Substitutions in a nanobody designed against Hcp

The target was the type VI secretion system tube protein Hcp from Myxococcota, possibly a single domain of it.

Target sequence: MQNIFWEIDGIKGESTSAQGKDMIELLSFSHGVAMPLTAGPSNTSRASGRCVHNDFTITKYLDIASPTLNLKCCGGEDIKSMKVHIWKADVAGAPHKYMTYTFDSCIITSVSVTGGGDQPIETITFGYKKVTWDYAQQKQEAPGGAKGKSSASFSVEENKGK

Starting nanobody, numbered sequentially rather than by an antibody scheme: QVQLQESGGGLVQAGGSLRLSCAASGSTGTFDLMGWYRQAPGKQRELVAHSYPKVEPYYADSVKGRFTISRDNAKNTVYLQMNSLKPEDTAVYYCNADTDDYTDPDSDYWGQGTQVTVSS

The predicted pose of the binder on its target:
Amino acid sequence: MQNIFWEIDGIKGESTSAQGKDMIELLSFSHGVAMPLTAGPSNTSRASGRCVHNDFTITKYLDIASPTLNLKCCGGEDIKSMKVHIWKADVAGAPHKYMTYTFDSCIITSVSVTGGGDQPIETITFGYKKVTWDYAQQKQEAPGGAKGKSSASFSVEENKGK
Amino acid sequence: QVQLQESGGGLVQAGGSLRLSCAASGSTGTFDLMGWYRQAPGKQRELVAHSYPKVEPYYADSVKGRFTISRDNAKNTVYLQMNSLKPEDTAVYYCNADTDDYTDPDSDYWGQGTQVTVSS
């Protein structure tokens, strides 16, 4: 069952899933951040790099959102907010919101489509000015145990995190 | 800081109804997950129902069709309407809520519980 949903301000998808109604169902995603190290051999020069944020990459089937996503890419239009919601089932089968990415001030940087099989598959990338990682650990036993939550954010524009 | 207070428990005959309420107080942001758990004597605490915003509520199989969870976000309150009550529903019912402020590592809040007793 689909567990990854892309929520885009102003753009609806086709999902009928309880966890992501009217959102875009994703097949996969990929993302990374990296701190380049300086080339010098000195200890003092080593950590001066600026973090590189890769575009967030998703794959999805062609759907009702596809024409709008193409147009947004063509125009380089700013999209105020996007979220990628990742769900899983707990031991009782109840839905658990495992991880949420929140992206502010996004631009669709590429849209490519591959056809020839069953449904066409699109690969889409987007950049952002700010990312927030919100993680919620599933409780191990019966409900009522200690929770595990972790969050961080980083503004690429300001080169600041928290 | 955040306190959850349950109310509406009590003694009821089988087949009857009760409506539980849980109000949040203190310094609060918006709540993401709100739900109800119960613990019968000698048993582990179990999930009864929970609700994420904009998501269809989840219900344990044992209460589907009889219980309904609802939220009033303006009042930071969650409700559990319990209909067609059975003696096996007898338990202490606990309210649980998580805020959407993930910068607070202890954003998983619990109430003190309210007793529901269903007589045969």

All structures and outcomes here came from computer prediction, and none was measured in an experiment.

The first candidate carried T99E in CDR3, where T99 made a backbone hydrogen bond to target K149. The substitution was predicted to be harmless but no help, so the starting design remained the reference. E99 made the same bond, which plausibly depended little on the side chain.

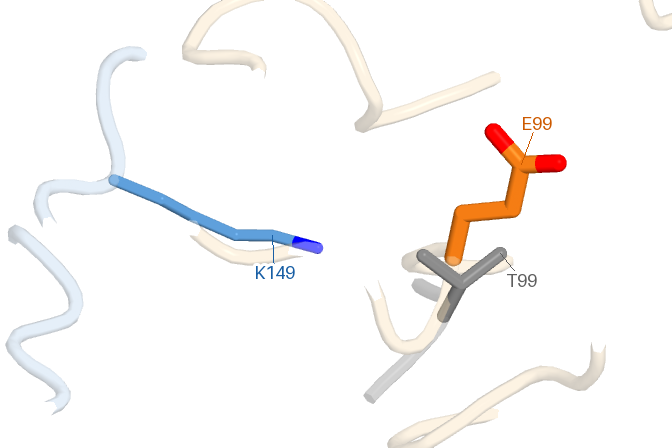
T99E beside target K149, with the old side chain in gray, the new one in orange and the target in blue. Each close-up shows one of several predicted models, with close polar atoms joined by dashes; the text counts only contacts that most of the models share.

D98F and P105S were tried together in CDR3. D98 lay against target K149 and formed a salt bridge with it, while P105 grazed target K147. The pair was computed to be unfavorable and was dropped. F98 rested on target A136, G148 and K149, and S105 found no lasting partner. Elsewhere, binder Y102 left target Y135, and new polar contacts formed with target E7, A18 and D134. Losing the charge pair at K149 may have outweighed these gains, though neither substitution was tested alone.

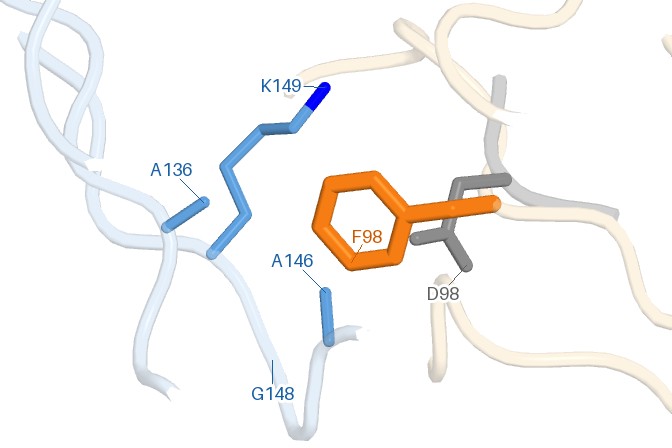
D98F with target A136, A146, G148 and K149.

Next came D32E in CDR1 with S107D in CDR3. D32 formed a salt bridge with target K97, and S107 hydrogen-bonded to target K149. This candidate was predicted to be helpful and became the reference. The longer E32 bridged to both lysines, D107 made its own salt bridge with K149, and binder Y102 gained a main-chain hydrogen bond with target S150. More negative charge around K149 was a likely reason, with the credit belonging to the pair.

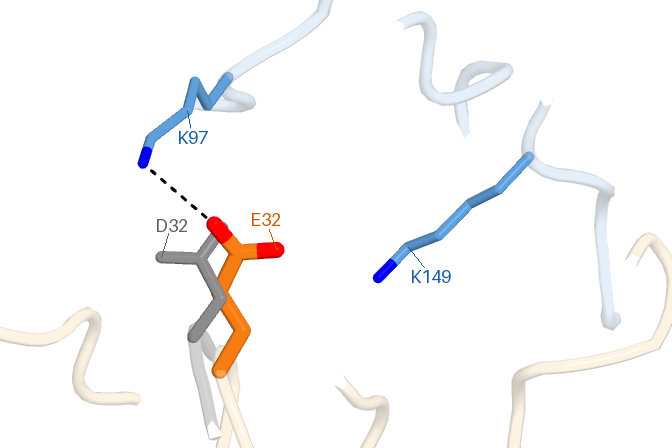
D32E with target K97 and K149.

P53L in CDR2 was combined with D108N in CDR3. P53 had no consistent contact with Hcp, whereas D108 formed a salt bridge with target K139. The result was computed to be favorable, and both substitutions were carried forward. L53 stayed out of contact, and N108 only brushed K139, which now paired with binder D98. Binder E32 lost its bridge to target K149. These contacts did not readily explain the gain.

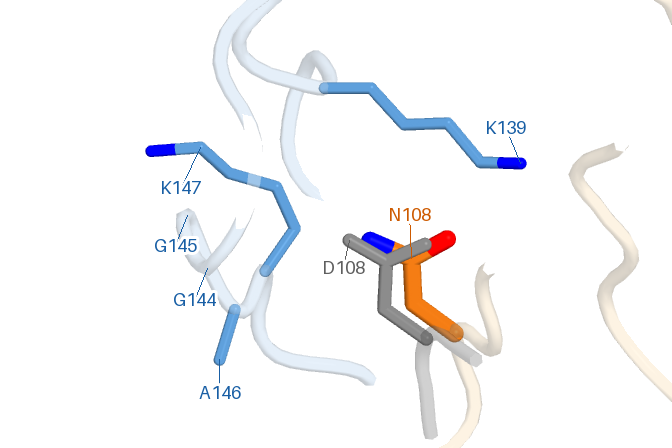
D108N with target K139 and the stretch from G144 to K147.

Y58K replaced a CDR2 tyrosine that lay against target A94 and P95. It was predicted to be very harmful, and the reference was kept. The nanobody could no longer be placed reliably on Hcp. A flexible, charged lysine was probably a poor substitute for a flat ring on this small nonpolar patch.

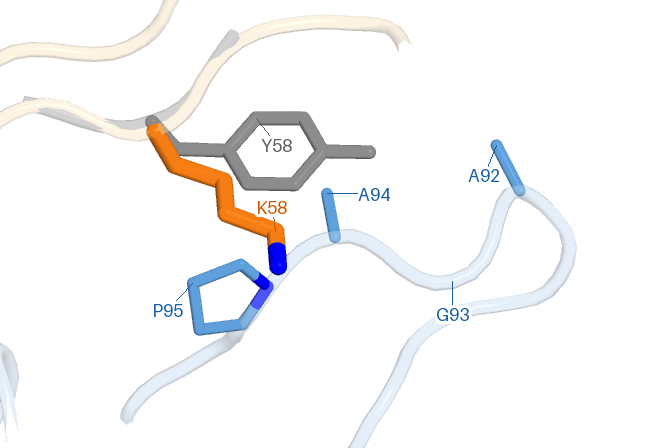
Y58K laid onto the earlier design's pose, with target A92, G93, A94 and P95.

Another candidate joined Y52E in CDR2 to N96D in CDR3. Y52 sat against target W87 and K97 and hydrogen-bonded to the K97 backbone, while binder N96 had no stable partner on Hcp. Computed to be strongly unfavorable, the pair was discarded. No dependable binding arrangement emerged. Loss of the aromatic packing was a plausible cause, but N96D could have contributed.

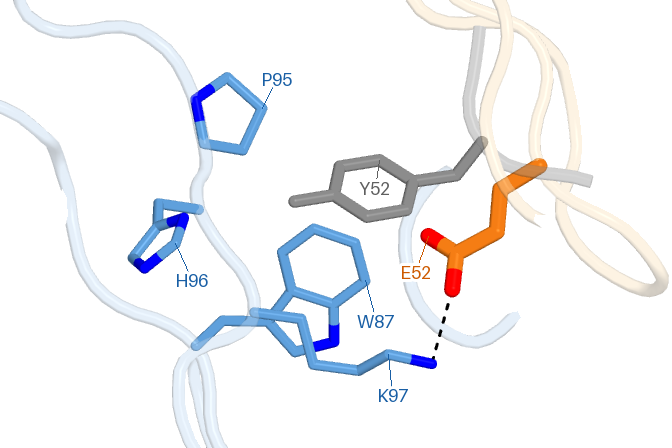
Y52E with target W87, P95, H96 and K97.

Y52S then changed only that tyrosine, the partner of target W87 and K97. This too was predicted to be very harmful and was not kept. The complex was too uncertain for its contacts to be read. Serine retains a hydroxyl, but presumably could neither cover the tryptophan nor reach the lysine backbone as tyrosine had.

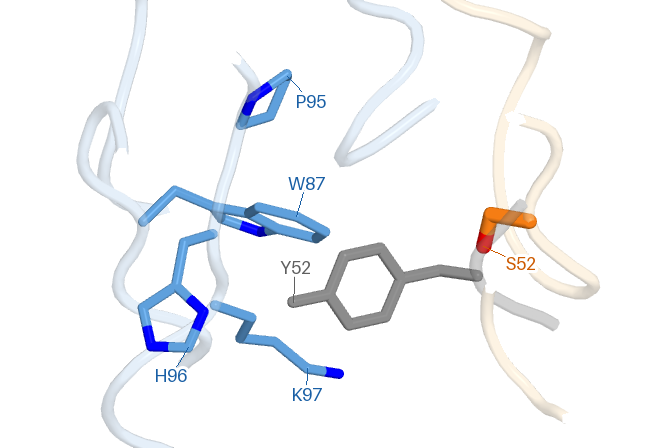
Y52S with target W87, P95, H96 and K97.

Y52N was paired with Y102N in CDR3. Y52 engaged target W87 and K97, while Y102 lay across target D134, Y135 and K149 and shared a main-chain hydrogen bond with S150. The combination was computed to be highly unfavorable, leaving the reference in place. No trustworthy pose was found. Small amides probably could not replace the rings' broad surfaces, although the loss of Y52 alone might have accounted for the result.

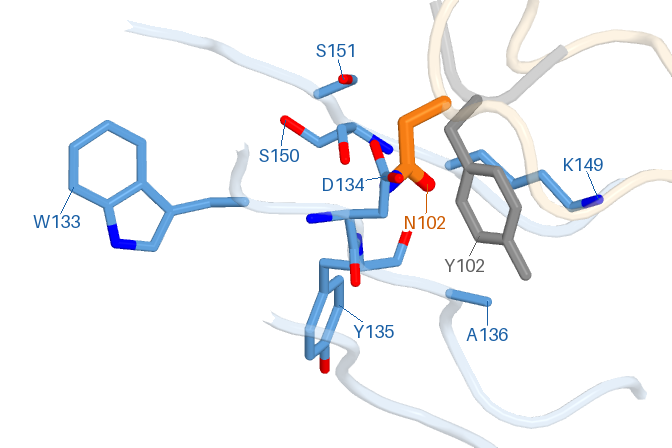
Y102N laid onto the earlier design's pose, with target W133 to A136 and K149 to S151.

V55M in CDR2 came with P105I in CDR3. V55 rested on target W87, and P105 skimmed target K147, G148 and K149. Together they were predicted to be severely harmful and were set aside. The nanobody's position became uncertain. Methionine may have been too long for the space by W87, or CDR3 may have needed proline's rigidity, and this candidate could not separate the two.

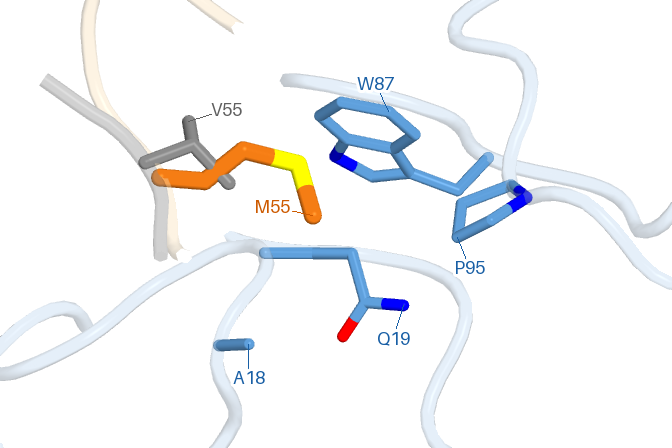
V55M with target A18, Q19, W87 and P95.

N108Y put an aromatic ring where asparagine had lightly touched target K139. It was computed to be unfavorable, so N108 stayed. Y108 lay against target K139 and K147 and hydrogen-bonded to the Q140 backbone, and binder W110 gained contact with target P143. The added contacts did not explain the decline, though a bulky ring may have fitted this target loop less well.

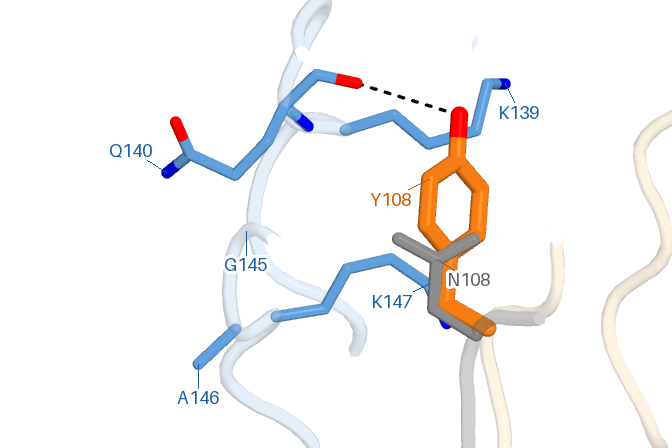
N108Y with target K139, Q140, G145, A146 and K147.

L33T altered a CDR1 residue with no persistent contact on Hcp. The substitution was predicted to be very harmful and was rejected. It gave no reliable complex, and no direct contact accounted for that. The leucine may have supported the nanobody's own binding loops.

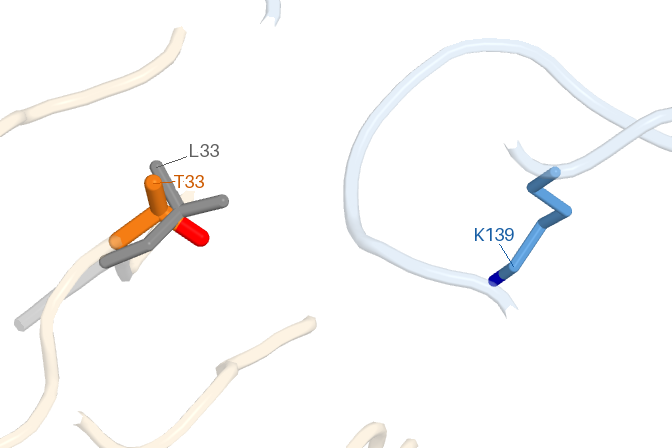
L33T with target K139.

D104I replaced a CDR3 aspartate that only grazed target K149. Predicted to be helpful, it entered the reference. I104 itself remained at the fringe of K149, but binder framework residue Y37 settled against target P143 and G144, and binder N96 hydrogen-bonded to the target G145 backbone. Binder D98 lost its bridge to target K139. The benefit seemed indirect, perhaps from a shift in CDR3 that let this target loop sit closer.

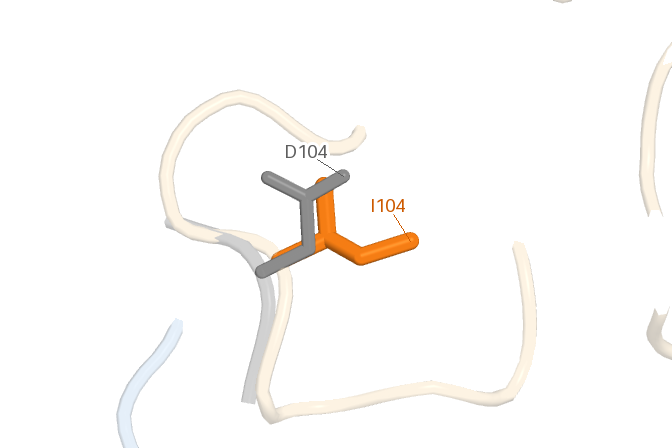
D104I, with no target residue near enough to be drawn.

G29A in CDR1 and K54G in CDR2 changed two residues that lacked regular contact with Hcp. Their joint effect was computed to be neutral, and neither was adopted. The new residues also stayed clear of the target, which probably explained the tolerance, although binder V55 picked up a contact with target A18.

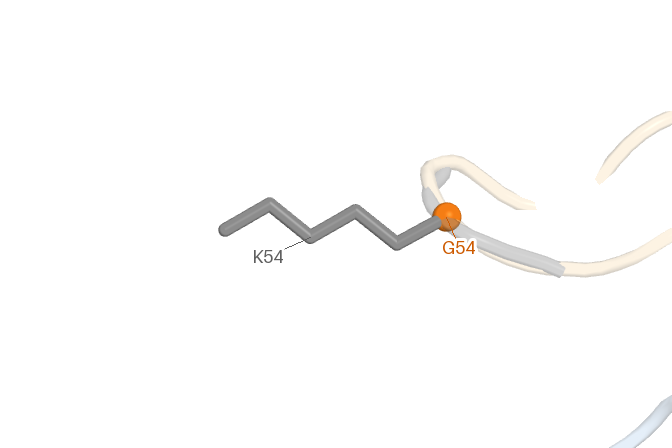
K54G, with no target residue within drawing range.

N108D restored the starting residue at a position where, in the current reference, asparagine hydrogen-bonded to target K139 and lay against G145. The reversal was predicted to be harmful and was not retained. D108 instead met target A146 and K147, bonding to the K147 backbone. Binder N96 and D98 lost their hydrogen bonds to the target backbone at G145 and A146, and binder Y37 left target P143. This single substitution suggested that a neutral amide suited the loop better than another carboxylate beside binder D107.

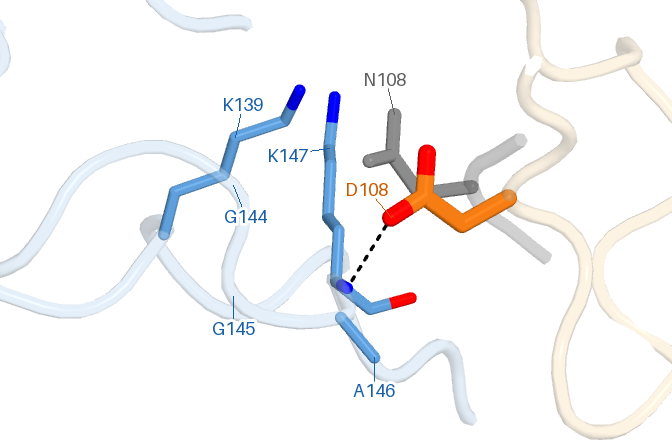
N108D with target K139 and the stretch from G144 to K147.

Y58F was tried alongside N108D. Y58 covered target A94 and P95, and N108 contacted target K139 and G145. The candidate was computed to be unfavorable, and the reference stood. F58 kept the tyrosine's packing and added target G93, while D108 bridged to target K139 and touched K147. Binder N96 and D98 found new polar partners, but N96 lost its bond to target G145, and binder Y37 came away from target P143 and G144. Since N108D alone had been predicted to be harmful, the decline could not be assigned to Y58F.

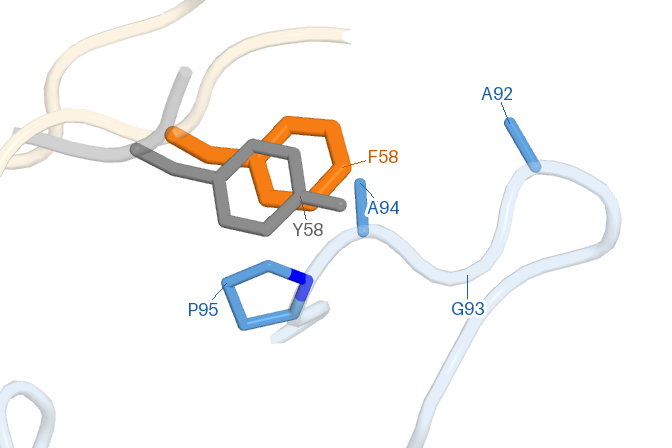
Y58F with target A92, G93, A94 and P95.

D98G and D107F replaced two CDR3 aspartates that each formed a salt bridge with target K149. D98 also touched target G145 and hydrogen-bonded to the A146 backbone. The pair was predicted to be very harmful and was discarded. No credible placement remained, probably because the lysine had lost these acidic partners, though the share of each substitution was unknown.

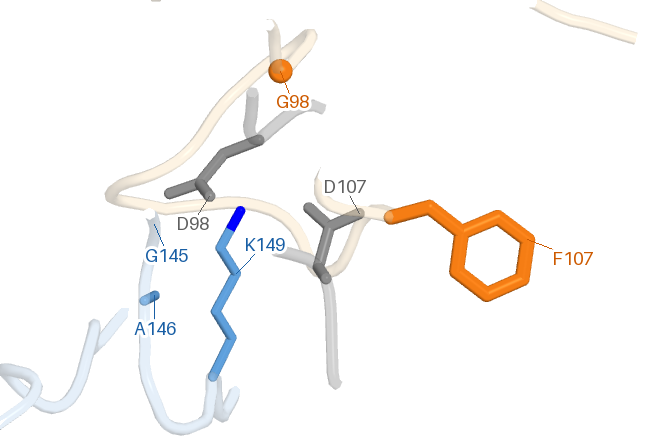
D98G and D107F with target G145, A146 and K149.

The best design overall carried D32E, P53L, D104I, S107D and D108N. It was computed to be far more favorable than the start, with a confidently predicted interface.

Final sequence: QVQLQESGGGLVQAGGSLRLSCAASGSTGTFELMGWYRQAPGKQRELVAHSYLKVEPYYADSVKGRFTISRDNAKNTVYLQMNSLKPEDTAVYYCNADTDDYTIPDDNYWGQGTQVTVSS

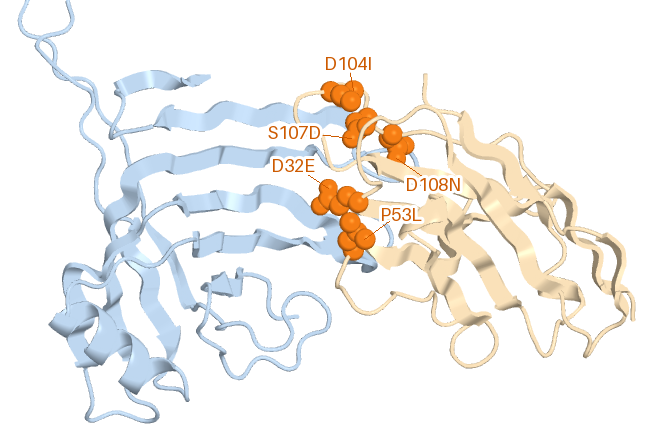
The whole final complex, with Hcp in pale blue, the nanobody in pale orange and the side chains that differ from the start as orange spheres.

The predictions favored a binder that surrounded target K149 with acidic side chains. In the final model, binder E32, D98 and D107 all formed salt bridges with it, and E32 also reached target K97. Binder T99, P105 and Y102 added backbone hydrogen bonds to target K149 and S150, with Y102 lying across target D134 to A136. The predictions also favored aromatic rings in CDR2, with Y52 on target W87 and K97 and Y58 on target A94 and P95, accompanied by binder H50 and V55.

At the target loop around K139 and P143 to A146, the preferred residue at binder position 108 was the compact, neutral asparagine rather than aspartate or tyrosine. Isoleucine was favored over aspartate at binder position 104, in a model where framework Y37, R45 and W110 rested on that loop. Negative charge was therefore useful only in particular places, and extra contacts did not guarantee a gain. The predictions argued against replacing binder Y52 or Y58 with small or charged residues, removing the acids around target K149, or putting threonine at binder position 33. Substitutions at binder V55, Y102 and P105 also called for caution, although they were tested only in pairs.